The target is the HipA N-terminal subdomain 1 domain-containing protein from Geotoga petraea.

Target sequence: MNELRVVHNRKKGRITVGYLKKIPEGYLFEYDENYLKNNKKIFFAKSKGNKFINKKMFAFFKSRLPDEKRPDIQEILESYGLKEYDDFELLARTKGKIMTDNYEFEKMK

Starting nanobody, numbered sequentially rather than by an antibody scheme: EVQLVESGGGLVQAGESLRLSCAASGSIFGIYIVGWYRQPPGKQREGVAAITNLGNERYAESVKGRFAISKANAKNTVYLQMNSLRPEDTAVYYCKVITQRPTYWGQGTQVTVSS

Folding the sequences together gives this model.
Amino acid sequence: MNELRVVHNRKKGRITVGYLKKIPEGYLFEYDENYLKNNKKIFFAKSKGNKFINKKMFAFFKSRLPDEKRPDIQEILESYGLKEYDDFELLARTKGKIMTDNYEFEKMK
Amino acid sequence: EVQLVESGGGLVQAGESLRLSCAASGSIFGIYIVGWYRQPPGKQREGVAAITNLGNERYAESVKGRFAISKANAKNTVYLQMNSLRPEDTAVYYCKVITQRPTYWGQGTQVTVSS
């Protein structure tokens, strides 16, 4: 079972936000319980609960992925040791880093 | 618009070394991969070396052990150290930066290795 820890890098340390899992129904995101005690939700802020399921990759994570149809996608896949496009594996291997925030993702095992 | 500028090319003798630099004219964020490519005379452009945001390095078989890619994050600069140069390394060398959305290419710098 593939699971990614969602981490927010802050000045004084790394904060676990939650966990993303690939499941048969699609994707499961669960906020870390300690995170919600001290922090606001970064998405689904108006929804109750700490677990969310979606058939498709959640928008927060999808925005960090390279476009599957870009001309250089094969070079990206090869550089990260992938034979085919896999959104979950790409998140894990690129760590989902982008310029606009301090979040990243790491494999649990 | 951000532009990539290569420097450090030139004419050298076989067996000598050169160090290429690639610098961005502005900030590029969300970098996945920085790579060096070359186009030998009359041939198609080919990959030479690449480094991922995780620090993983890849090299073309023809340059392994002779070339080294590195980055200086504080200077926002990527380097290609080319040692033990051979005439077949003669090419225009290009820097490429791959991000989540755009890919950037440099204008190229000529490397000529005489026997």

All structures and binding outcomes here come from computer prediction, and none has been measured in an experiment.

The first mutant, I98L+T103Y, leaves predicted binding essentially unchanged. In CDR3, the binder's Ile98 rests against target Glu75 and Ile76, while its Thr103 hydrogen-bonds to target Arg70 and Asp72. Both replacements only graze the target, but binder Val2 and Phe29 pick up contacts elsewhere, which may compensate. The starting design remains the template.

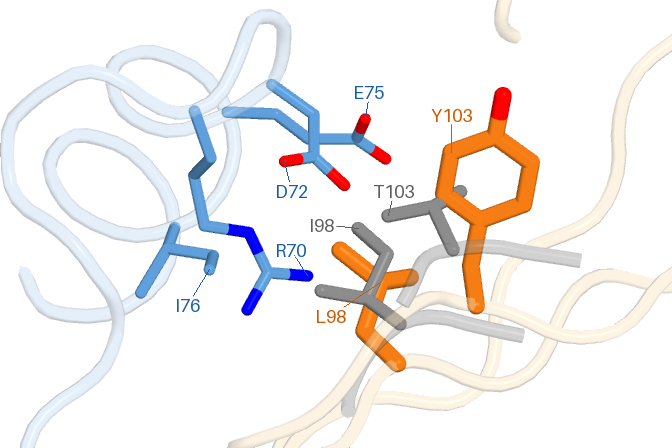
I98L+T103Y near target Arg70, Asp72, Glu75 and Ile76, with old side chains in gray, new ones in orange and target residues in blue. Only one of the repeated predictions is pictured each time, with dashes for its possible hydrogen bonds; the description keeps to bonds found in a majority of the models.

With G30T+I98V, predicted affinity falls. The binder's Gly30, in CDR1, lies just within reach of target Lys97 and Ile98, and threonine adds bulk there. Valine shortens the side chain that meets target Glu75 and Ile76. The mutant has no reliable modelled pose, so crowding and lost packing are both only possibilities.

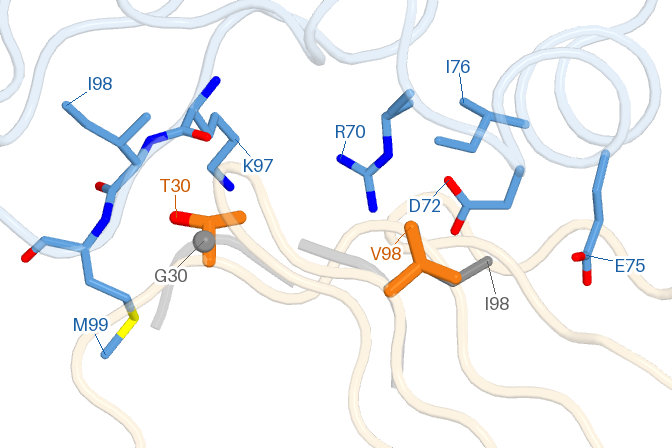
G30T+I98V with target Glu75, Ile76, Lys97 and Ile98.

T52V+N53L comes out far behind in the prediction. In the binder's CDR2, Thr52 packs against target Ser79 and Tyr80, and Asn53 hydrogen-bonds to target Tyr80 and the backbone of Thr94. Neither new side chain can form hydrogen bonds. No convincing complex emerges, which suggests that this patch needs polar partners.

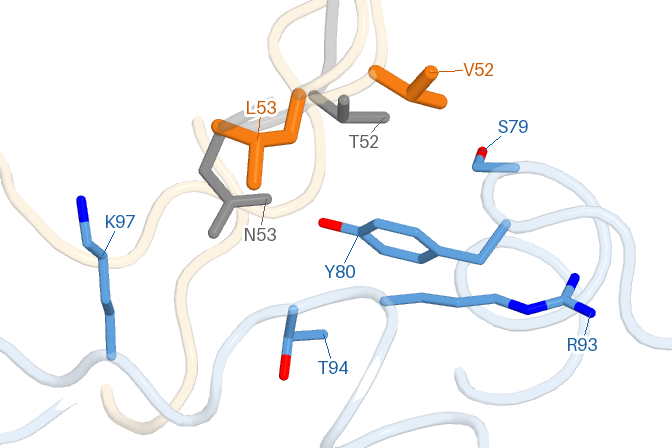
T52V+N53L beside target Ser79, Tyr80 and Thr94.

Predicted binding is reduced by F29I+I33V. Both changes shrink hydrophobic CDR1 side chains: Phe29 lies on target Met99, and Ile33 on the target helix that carries Ile76, Ser79 and Tyr80. Less buried surface is a plausible cause, although the mutant's placement is uncertain and the two effects cannot be separated.

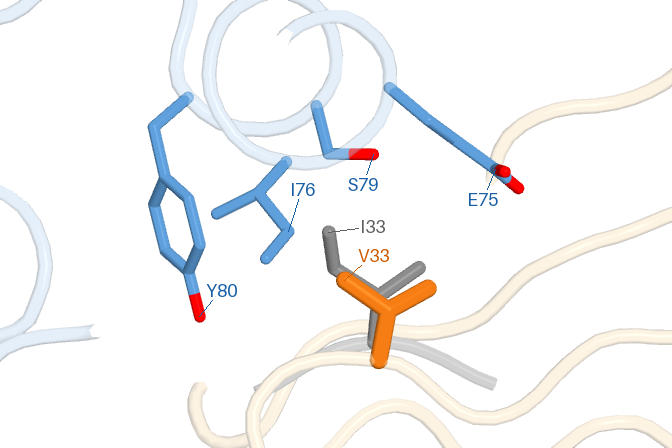
I33V facing target Ile76, Ser79 and Tyr80.

K96L+I98Y is predicted to be very harmful. The binder's Lys96 forms a salt bridge with target Glu75, and its Ile98 packs against that same glutamate. Leucine removes the positive charge, while tyrosine puts a large ring in place of a compact side chain. Either might explain why no dependable pose is found.

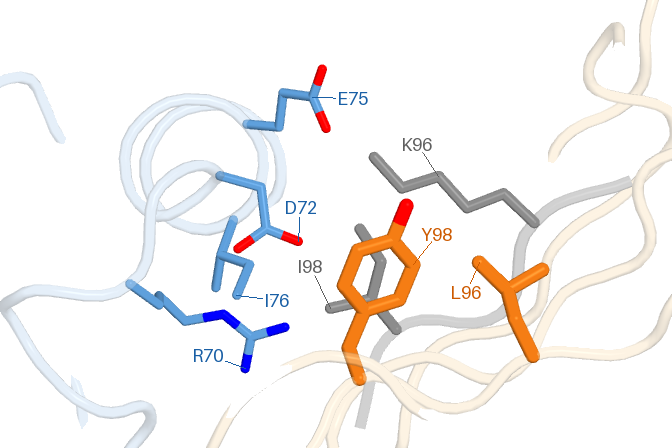
K96L+I98Y near target Glu75 and Ile76.

Predicted affinity drops steeply for T52Y+N53I, and the binding mode is unresolved. Tyrosine needs much more room than the binder's Thr52 occupies beside target Ser79 and Tyr80. Isoleucine, like leucine before it, cannot reproduce the hydrogen bonds that Asn53 makes to the target.

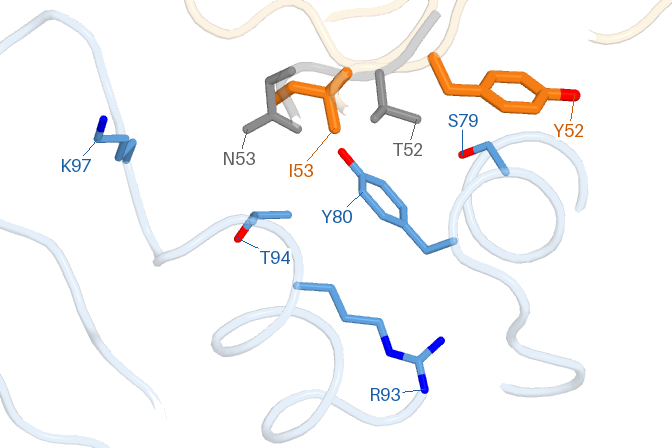
T52Y+N53I beside target Ser79, Tyr80 and Thr94.

Y32F+N53I comes out behind in the prediction. In CDR1, Tyr32 packs against target Pro66, Tyr80 and Thr94, and its hydroxyl bonds to the backbone of target Arg64. Phenylalanine keeps the ring without the hydroxyl. There is no trustworthy pose to inspect, but this is another setback involving a hydrophobic residue at binder position 53, so the missing hydroxyl need not be the cause.

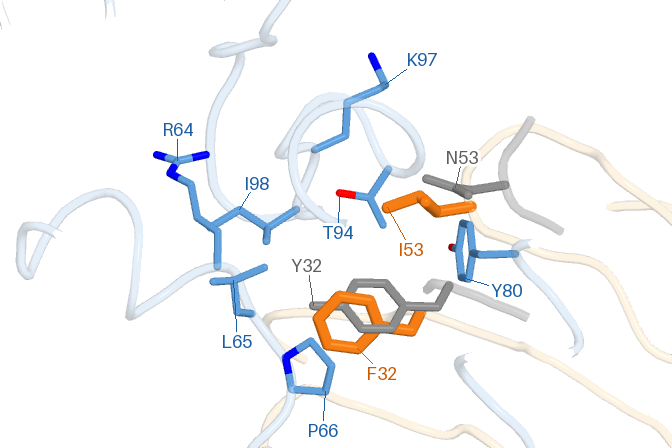
Y32F+N53I with target Arg64, Pro66, Tyr80 and Thr94.

On its own, I98W reduces predicted binding. This single change ties the loss to binder position 98, even though no clear pose results. Tryptophan is probably too bulky for the space by target Glu75 and Ile76. Of the replacements tried here, only leucine, which matches isoleucine in size, appears in a mutant that keeps pace with the template.

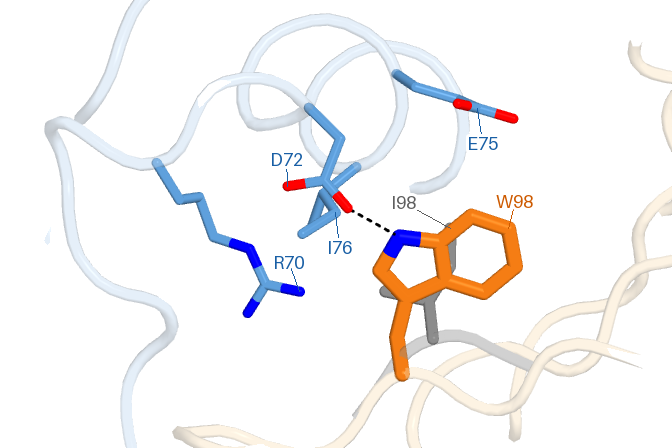
I98W against target Glu75 and Ile76.

Predicted binding is improved by T52N+N56R. Where the binder's Thr52 only packed, Asn52 hydrogen-bonds to both the side chain and backbone of target Ser79 while still touching Tyr80. Binder Asn56 had no lasting contact, whereas Arg56 reaches the backbone of target Tyr80. Binder Asn53 gains packing on that tyrosine and Ile33 loses it. Backbone carbonyls at the end of a helix often lack partners, so added hydrogen-bond donors plausibly suit this site. The pair shares the credit, and the mutant becomes the template.

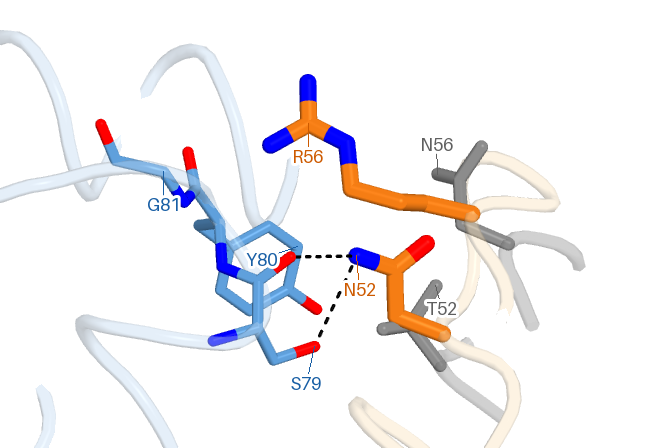
T52N+N56R around target Ser79, Tyr80 and Gly81.

S27R+R58E is predicted to be harmful. The binder's Ser27 skims target Met99, and arginine there finds no stable partner. In CDR2, Arg58 is now only loosely in touch with target Glu78 and Ser79, as is the glutamate replacing it. The contacts explain little, though a negative charge near Glu78 could be repelled.

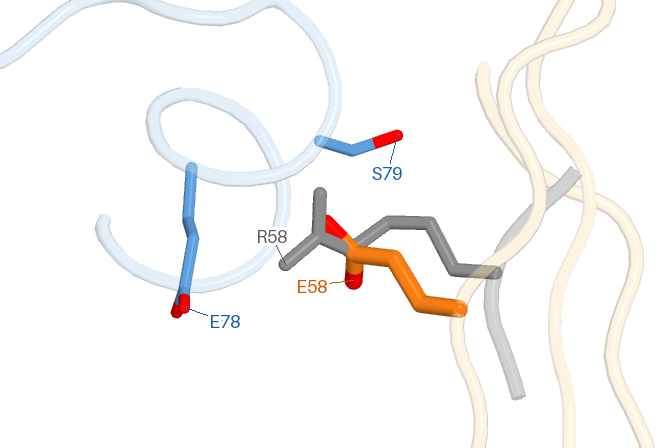
R58E near target Glu78 and Ser79.

The single change I33N makes predicted affinity fall sharply. In the template, the binder's Ile33 packs against target Ile76 and Ser79. Asparagine is similar in size but polar, and with it the complex can no longer be modelled with confidence. The likely lesson is that this spot needs a hydrophobic side chain, despite lying close to the polar CDR2 contacts.

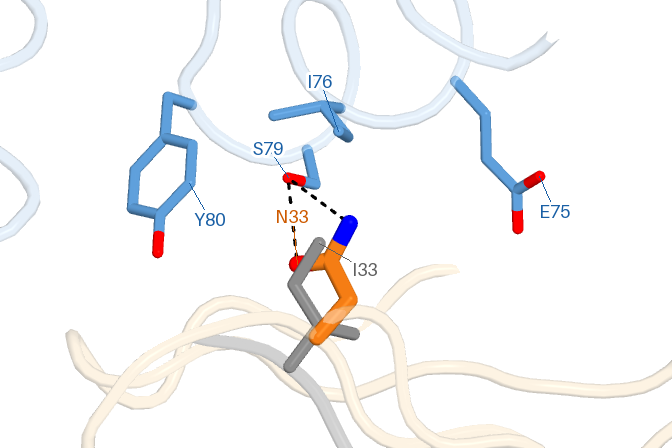
I33N facing target Ile76, Ser79 and Tyr80.

N53S+R58I is predicted to be harmless but brings no gain, so the template stays. Binder Ser53 keeps the hydrogen bond to target Tyr80, while giving up the packing on that ring and the bond to the Thr94 backbone. Binder Ile58 packs on target Ser79, which Arg58 only brushed. Set against the hydrophobic changes at position 53, this suggests that the bond to Tyr80 is the one to preserve.

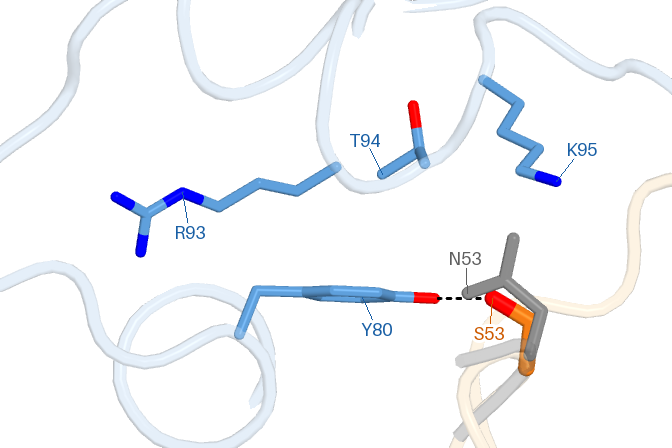
N53S with target Tyr80 and Thr94.

I28T+Y32L comes out ahead in the prediction. Neither isoleucine nor threonine at binder position 28 makes a consistent contact. Binder Leu32 retains the backbone hydrogen bond to target Tyr80 and the packing on Thr94, but gives up the old ring's packing on Pro66, Ile76 and Tyr80. Meanwhile, binder Ile33 regains target Tyr80, Leu54 reaches target Lys95, and Asn53 stops packing on Tyr80. A smaller residue may let its neighbours settle better, though neither change is tested alone. Both enter the template.

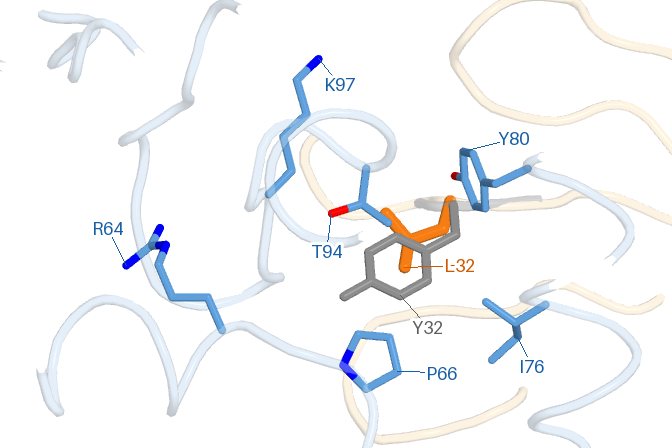
Y32L among target Pro66, Ile76, Tyr80 and Thr94.

Predicted binding is greatly reduced with G30Y+I33F. Binder Tyr30 packs on target Lys97, which glycine hardly reached. Binder Phe33 touches target Glu75 and Ser79, missing the Ile76 and Tyr80 contacts that isoleucine made. Despite small gains elsewhere, binder Val2 loses target Met99, and Phe29 loses target Lys97 and Asp101. The two rings appear to push CDR1 out of its close fit.

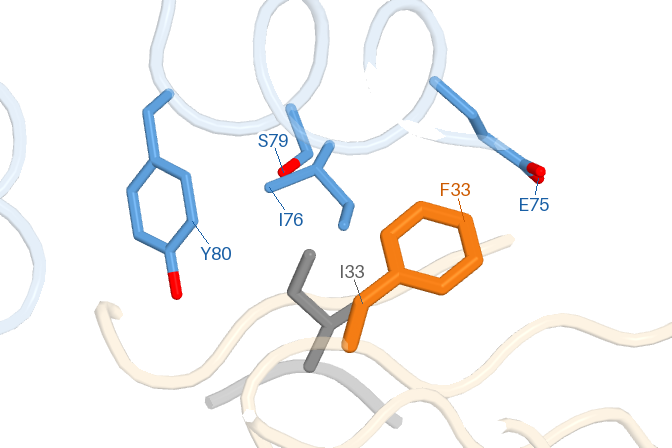
I33F by target Glu75, Ile76, Ser79 and Tyr80.

With R101S, predicted affinity rises. This CDR3 position makes only glancing contact with target Arg70, whether it holds arginine or serine, so no new interaction accounts for the gain. One reasonable inference is that removing a positive charge near Arg70 relieves repulsion. The change is carried into the template.

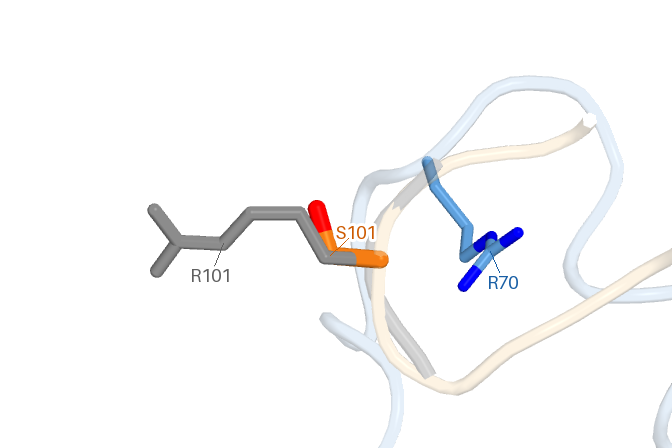
R101S next to target Arg70.

G30S+L54E is predicted to be strongly harmful. Binder Ser30 gains a hydrogen bond to the backbone of target Lys97 and packs on target Ile98. In CDR2, Glu54 keeps leucine's contacts with target Tyr80 and Arg93, but loses Lys95 and forms no salt bridge. Although a few other contacts appear, binder Val2 again loses target Met99, and Phe29 loses target Lys97 and Asp101. A new hydrogen bond may be a poor trade for that packing.

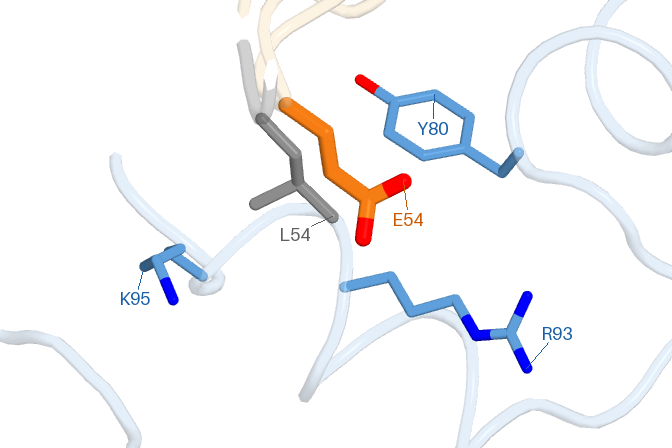
L54E among target Tyr80, Arg93 and Lys95.

G30S+Q100L also lands far behind the template in the prediction. This time binder Ser30 holds no contact. In CDR3, the Gln100 side chain hydrogen-bonds to the backbone of target Ser63 and Leu65. Leucine still packs in that region and keeps the main-chain bond to target Arg70, but cannot make either side-chain bond. Binder Val2 and Phe29 lose contacts once more, a pattern that points to replacing Gly30 as part of the problem.

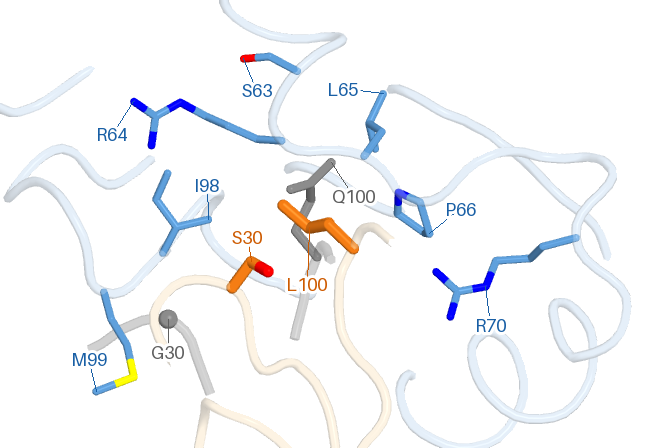
G30S+Q100L with target Ser63, Leu65, Arg70 and Ile98.

For S27G+I31K, predicted affinity falls a long way. The binder's Ser27 and Ile31 only lightly touch target Met99, and the mutant yields no credible pose, so the contacts offer no explanation. Glycine may loosen CDR1, or lysine may disrupt hydrophobic packing that holds the loop in shape.

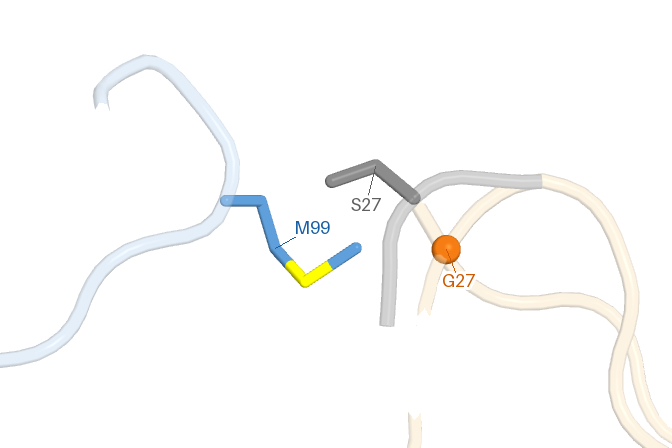
S27G near target Met99, with the mutant overlaid on the template's pose.

The best design overall is the template carrying I28T+Y32L+T52N+N56R+R101S. Its predicted binding is far better than that of the starting nanobody, and its interface is modelled with confidence.

Final sequence: EVQLVESGGGLVQAGESLRLSCAASGSTFGILIVGWYRQPPGKQREGVAAINNLGRERYAESVKGRFAISKANAKNTVYLQMNSLRPEDTAVYYCKVITQSPTYWGQGTQVTVSS

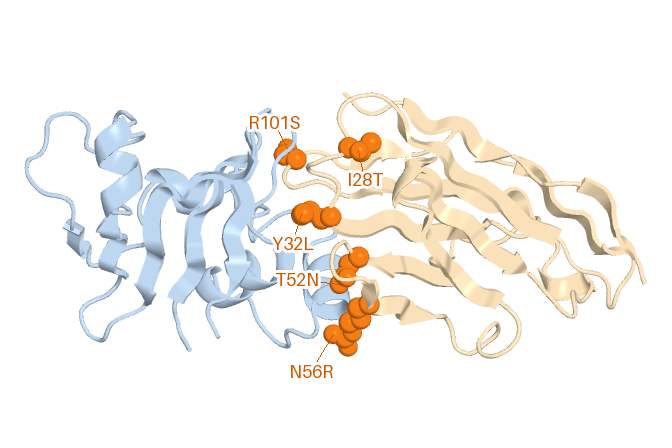
The whole final complex, with the target in pale blue, the binder in pale orange and the side chains that differ from the start as orange spheres.

The predictions favor a binder that meets the target helix from Glu75 to Tyr80 with both close packing and hydrogen bonds. Binder positions 33 and 98 suit medium-sized aliphatic side chains, with isoleucine the safest choice, and Lys96 supplies the countercharge to target Glu75. Positions 52 and 53 suit small polar residues that bond to target Ser79 and Tyr80. Arg56 arrives with one of the gains, but its bond is not seen in the final model. Alongside these, binder Leu32 and Leu54 pack around target Arg93 to Lys95, and Arg58 forms a salt bridge with target Glu78.

Away from that helix, the predictions favor keeping binder Gln100 for its bonds to the target backbone, Phe29 for packing on target Lys97 and Asp101 to Tyr103, and glycine at position 30. Near target Arg70, serine is preferred to arginine at binder position 101.

The changes to avoid are aromatic rings at binder positions 33 and 98, a polar residue at 33, hydrophobic residues at 52, 53, 96 or 100, and acidic ones at 54 or 58. The single changes I33N, I98W and R101S give the firmest guidance, while the other preferences are inferred from paired changes.